Scientist: What stands out at this site on SsuB, the aliphatic sulfonates import ATP-binding protein of Listeria grayi?

Colleague: A helix-borne arginine, a charged residue set among hydrophobic side chains. Every structure and binding effect here is inferred by computation, not observed.

Scientist: The target sequence is: MLAQLKWEIGTSGIYGITGPSGCGKTTLARLILGLESPDSGEIILPKEYRFAVMFPEDRLLPQSSAFENVRLVCDDEVKIKNLFAELEITTSNQAVQTFSSGMKRRVALIRALCFPADGLLLDEPFKGLDRNMKKKMMSLIQAASQEMPVLLIDHDIALLEQNCTQILYLKKP

The starting minibinder is: SIPKMLERLAKKGYSAKLTADVMHQFMPAGDFEFLKKFFTKEERQKLLDVIKKMPDYYPGMLEPMEEVMKND

Each step edits the template, the best design so far. What do p.Met23Leu and p.Phe26Tyr do? Binder Met23 has no stable contact, while Phe26 lies against target Val73, Phe115 and that arginine, Arg111.

Colleague: The pair is predicted to bind worse, and the template stays. No reliable pose emerges. The added hydroxyl may suit this largely hydrophobic patch poorly, but Leu23 could also be responsible.

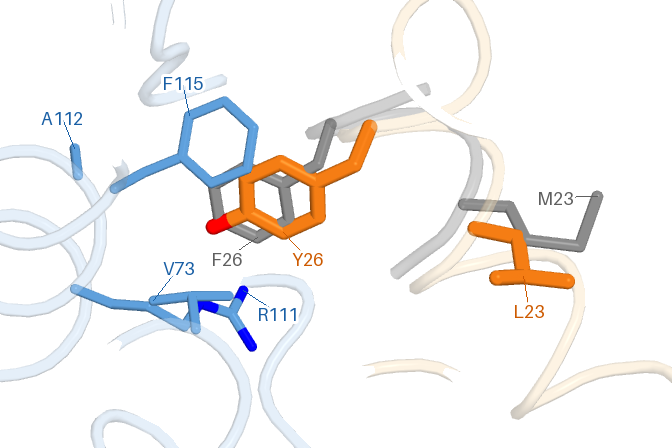
Edits p.Phe26Tyr and p.Met23Leu near Val73, Arg111 and Phe115, with old side chains gray, new ones orange and target residues blue. Only one of the repeated predictions is pictured each time, with dashes for its possible hydrogen bonds; the discussion ignores those that don't recur across predictions.

Scientist: And p.Gln25Pro with p.Met54Asp? In the binder's loop, Gln25 touches target Phe55 and hydrogen-bonds to Arg111 and the Val53 backbone. Met54 has no regular partner.

Colleague: Predicted binding is greatly improved, making this the template. Pro25 forms a backbone-to-backbone hydrogen bond with target Val53 and rests on Val53, Phe55 and Arg59. Its ring may hold the loop against the target's strand, though Asp54, still without a partner, could contribute indirectly.

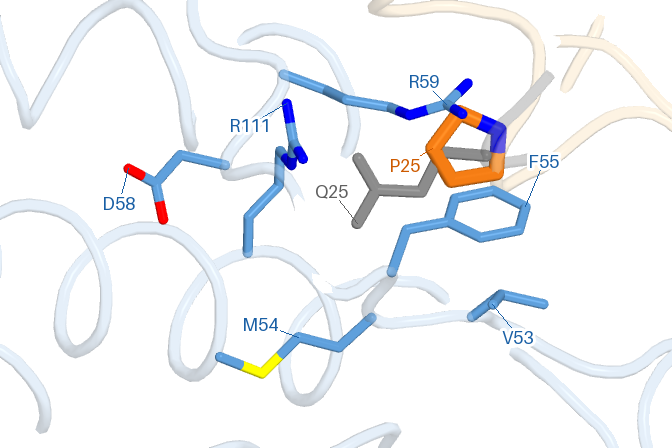
Edit p.Gln25Pro beside target Val53, Phe55, Arg59 and Arg111.

Scientist: In the binder's second helix, Leu18 touches target Pro62, and Val22 touches Leu61. What about p.Leu18Ile and p.Val22Met?

Colleague: That design ranks far lower and is dropped. Ile18 keeps Pro62, and Met22 adds target Leu72 and Arg111, but binder Phe26 loses a contact with Ala52. The longer methionine may crowd the neighbouring loop.

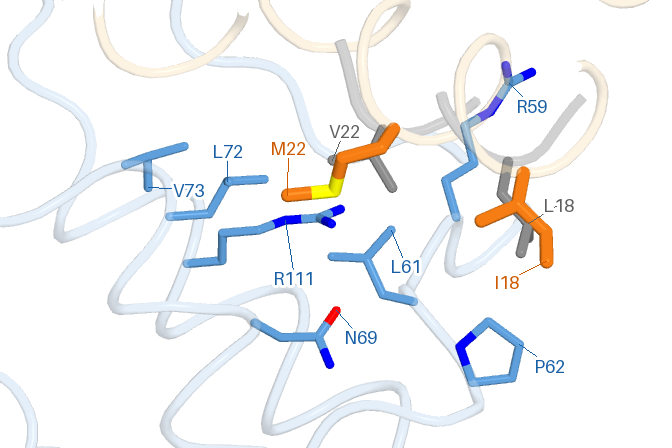
Edits p.Val22Met and p.Leu18Ile near target Leu61, Pro62, Leu72 and Arg111.

Scientist: Suppose we make p.Leu18Glu and p.Phe26Leu, where binder Leu18 meets Pro62 and Phe26 meets Ala52, Val73, Arg111 and Phe115?

Colleague: It is a poorer predicted binder, so neither is kept. Glu18 shifts to target Leu61, and Leu26 retains only Val73 and Phe115. Leucine probably fills the patch less well, and glutamate brings charge to a hydrophobic surface.

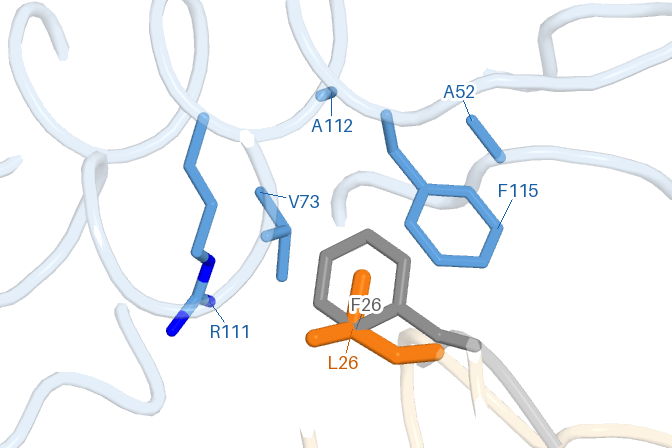
Edit p.Phe26Leu among target Ala52, Val73, Arg111 and Phe115.

Scientist: How about p.Tyr14Trp and p.Pro28Gln? Binder Tyr14 touches target Leu61 and hydrogen-bonds to Ser64, while Pro28 leans on Arg50.

Colleague: This ranks higher and becomes the template. Trp14 contacts target Leu61 and Gln63. Gln28 keeps Arg50 and hydrogen-bonds to the Tyr49 backbone, while binder Phe26 gains a backbone bond to Arg50. The loop is plausibly better anchored, although neither edit is seen alone.

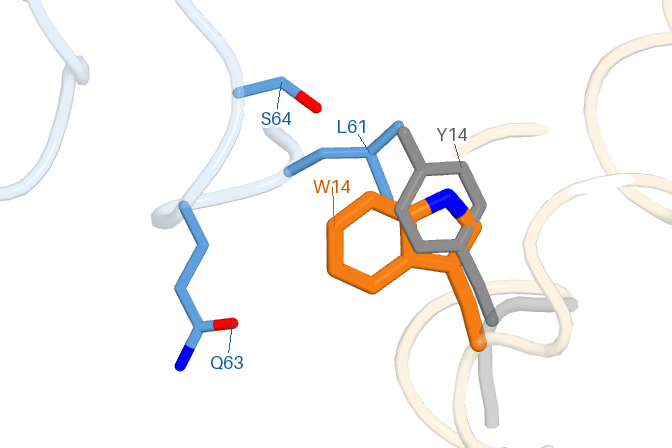
Edit p.Tyr14Trp beside target Leu61, Gln63 and Ser64.

Scientist: Binder Val22 now sits on Leu60 and Leu61, and Phe26 retains its patch. What follows from p.Val22Thr and p.Phe26Met?

Colleague: They are predicted to bind much worse and are discarded. The pose is too uncertain to read, but a hydroxyl beside leucines and the loss of a flat ring could both be costly.

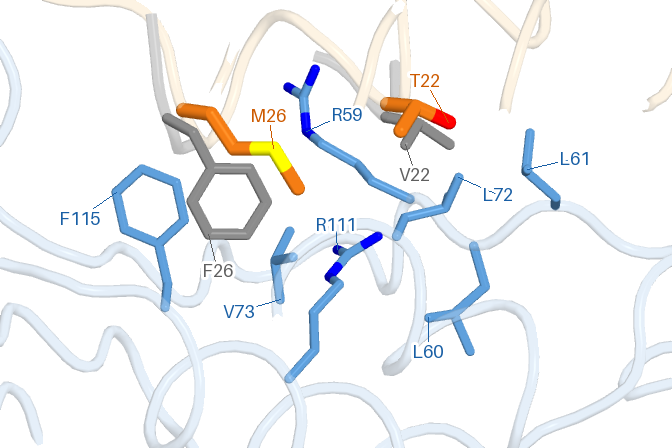
Edits p.Phe26Met and p.Val22Thr near target Leu60, Leu61, Val73 and Phe115.

Scientist: And p.Asp56Ala with p.Tyr57Phe? Binder Asp56 grazes target Arg30. Binder Tyr57 touches target Glu57 and Arg59, with a backbone hydrogen bond to the latter.

Colleague: Predicted binding is essentially unchanged, so the template stands. Ala56 gains a backbone bond to Arg30, while binder Phe26 loses Ala52. Phe57 keeps the tyrosine's contacts, suggesting the hydroxyl is dispensable.

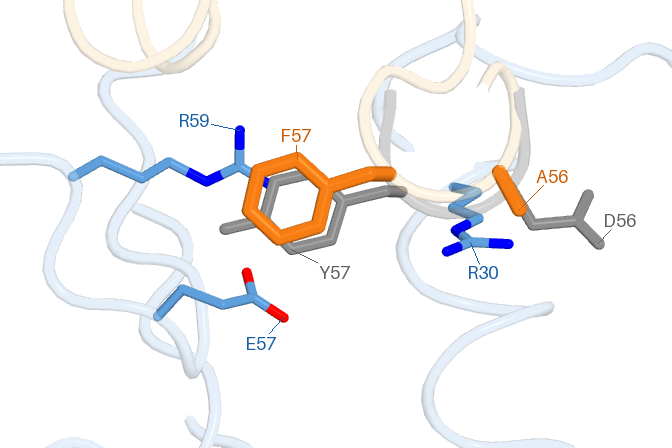
Edits p.Tyr57Phe and p.Asp56Ala near target Arg30, Glu57 and Arg59.

Scientist: What of p.Ala29Pro and p.Tyr57Arg? Binder Ala29 has no lasting contact, and Tyr57 still lies on Glu57 and Arg59.

Colleague: The result is a better predicted binder and the new template. Arg57 touches target Glu57 and keeps the backbone bond, though it brings like charge near Arg59. Pro29 has no steady partner. The contacts leave the gain unexplained, but proline may stiffen the start of the third helix.

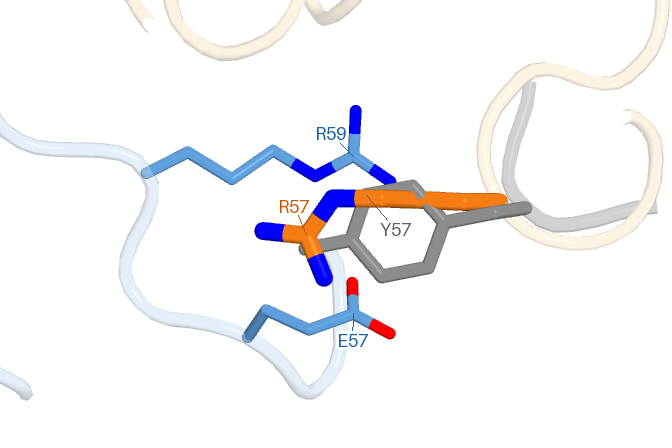
Edit p.Tyr57Arg beside target Glu57 and Arg59.

Scientist: Then p.Trp14Phe and p.Pro59Val? Binder Trp14 touches Leu61 and Gln63, and binder Pro59 touches target Arg30 and Leu35.

Colleague: Predicted binding is improved, and both join the template. Phe14 has no stable contact, and Val59 keeps only Arg30. However, binder Met5 gains target Leu72, and Lys12 gains Leu61 and a salt bridge to Glu68. The smaller ring perhaps lets the first helix settle closer.

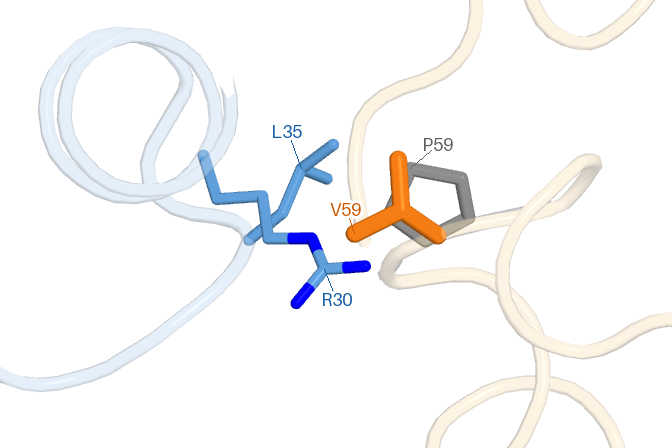
Edit p.Pro59Val near target Arg30 and Leu35.

Scientist: What if p.Lys12Tyr replaces that lysine on Leu61 and Glu68, while p.Pro29Glu replaces the partnerless proline?

Colleague: The design ranks lower and is set aside. Tyr12 keeps target Leu61 but cannot form the salt bridge, a likely cost. Glu29 finds no steady contact, and losing proline's rigidity may matter too.

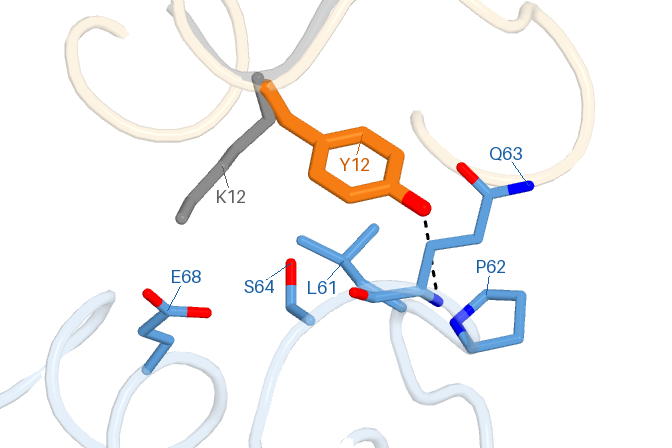
Edit p.Lys12Tyr near target Leu61 and Glu68.

Scientist: Consider p.Arg8Gln with p.Phe26Met. Binder Arg8 touches target Leu72, hydrogen-bonds to the Arg71 and Leu72 backbones and pairs with Asp75. Phe26 occupies its usual patch.

Colleague: Predicted binding is sharply reduced, so the template holds. Gln8 merely touches Leu72, and Met26 loses Ala52. The Lys12 salt bridge and Pro25 backbone bond also disappear. Two anchors seem to weaken together.

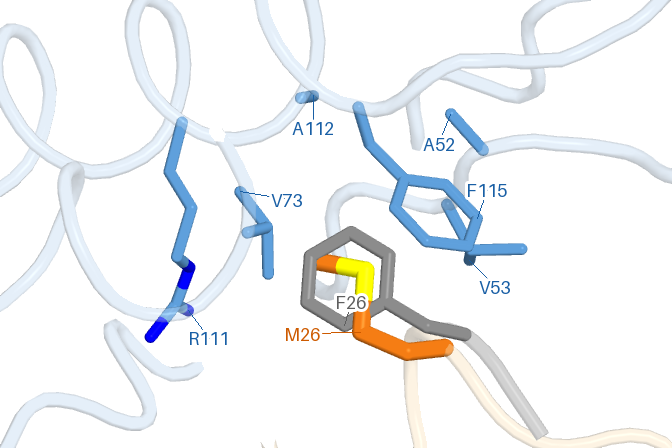
Edit p.Phe26Met among target Ala52, Val73, Arg111 and Phe115.

Scientist: And p.Val22Ile with p.Phe26His, changing the binder's valine on Leu60 and Leu61 and its ring beside Arg111?

Colleague: They rank about level with the template, which is retained. Ile22 trades target Leu60 for Leu72, while His26 keeps Val73, Arg111 and Phe115. Binder Asp21 gains a salt bridge to Arg59, but Pro25 loses its backbone bond. Preserving a branched hydrophobe and a flat ring may explain the tolerance.

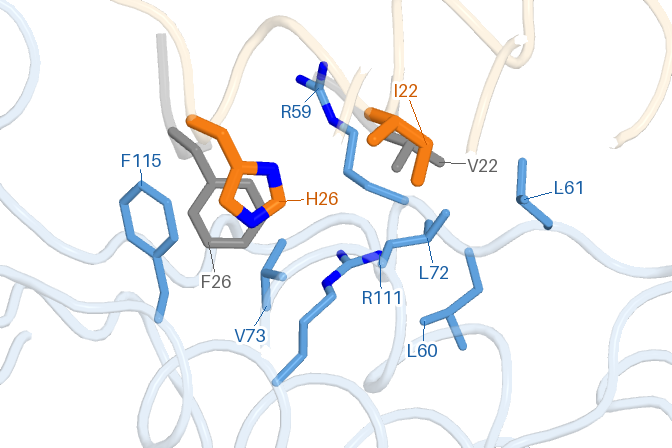
Edits p.Phe26His and p.Val22Ile near target Leu61, Leu72, Arg111 and Phe115.

Scientist: What about p.Pro25Ile and p.Phe26Leu? Binder Pro25 holds target Val53 and Phe55, next to Phe26 on Ala52, Val73, Arg111 and Phe115.

Colleague: This version is predicted to bind worse and is not kept. Ile25 touches Phe55 and Arg111 but loses the Val53 bond, and Leu26 packs against Phe115 alone. The loop probably fits the strand less closely.

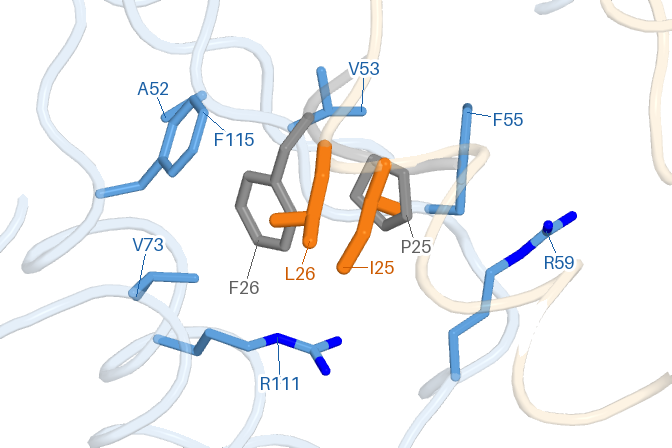
Edits p.Phe26Leu and p.Pro25Ile near target Val53, Phe55, Arg111 and Phe115.

Scientist: How do p.Asp21Ser and p.Phe26Ile fare? Binder Asp21 rests on target Arg59, and Phe26 is in the same patch.

Colleague: They give a poorer predicted binder, leaving the template in place. Ser21 only brushes target Glu57 and Arg59, and Ile26 loses Ala52 and Arg111. Removing either the ring or the negative charge near Arg59 could account for it.

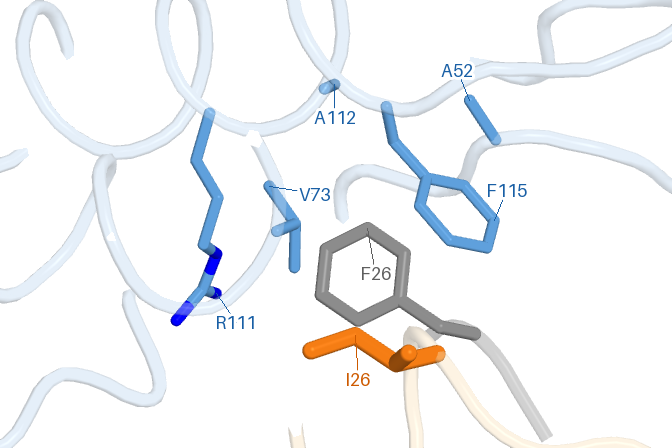
Edit p.Phe26Ile among target Ala52, Val73, Arg111 and Phe115.

Scientist: And p.Arg8Val with p.Pro25Leu? Binder Arg8 engages Arg71, Leu72 and Asp75, while Pro25 holds Val53 and Phe55.

Colleague: The pair ranks lower and is dropped. Val8 keeps only Leu72, and Leu25 touches Phe55 and Arg59 without the Val53 bond. Hydrophobic contact apparently cannot replace the lost polar bonds.

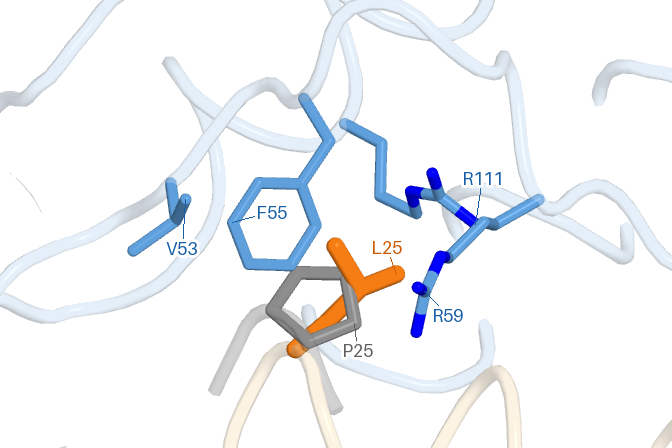
Edit p.Pro25Leu near target Val53, Phe55 and Arg59.

Scientist: Which design is best overall?

Colleague: The template carrying p.Tyr14Phe, p.Gln25Pro, p.Pro28Gln, p.Ala29Pro, p.Met54Asp, p.Tyr57Arg and p.Pro59Val. It is predicted to bind far better than the start, with a confidently modelled interface.

Its sequence is: SIPKMLERLAKKGFSAKLTADVMHPFMQPGDFEFLKKFFTKEERQKLLDVIKKDPDRYVGMLEPMEEVMKND

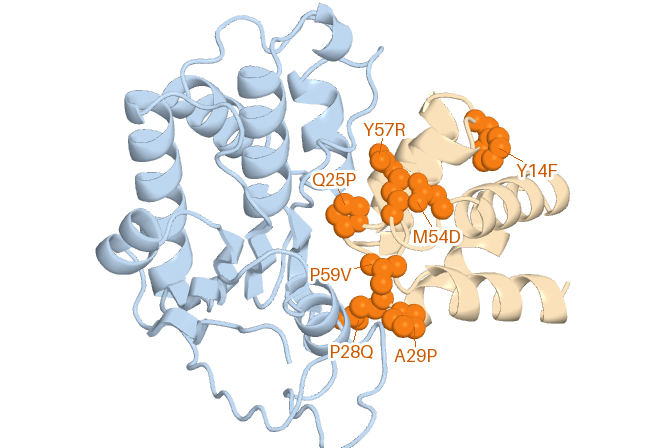
The final complex, with the target pale blue, the binder pale orange and side chains that differ from the start as orange spheres.

Scientist: So what does this target want from a binder?

Colleague: Since the edits come in pairs, single preferences are inferences. The predictions favor binder Pro25 against target Val53, a flat ring such as Phe26 beside Val73, Arg111 and Phe115, and Gln28 bonding to Tyr49 and Arg50. They favor positive Arg8 and Lys12 facing target Asp75 and Glu68, Asp21 near Arg59, and hydrophobic Leu18 and Val22 over Leu61. They disfavor tyrosine or a non-aromatic side chain at binder position 26, methionine or threonine at 22, replacing proline at 25, and removing the charge at 8 or 12.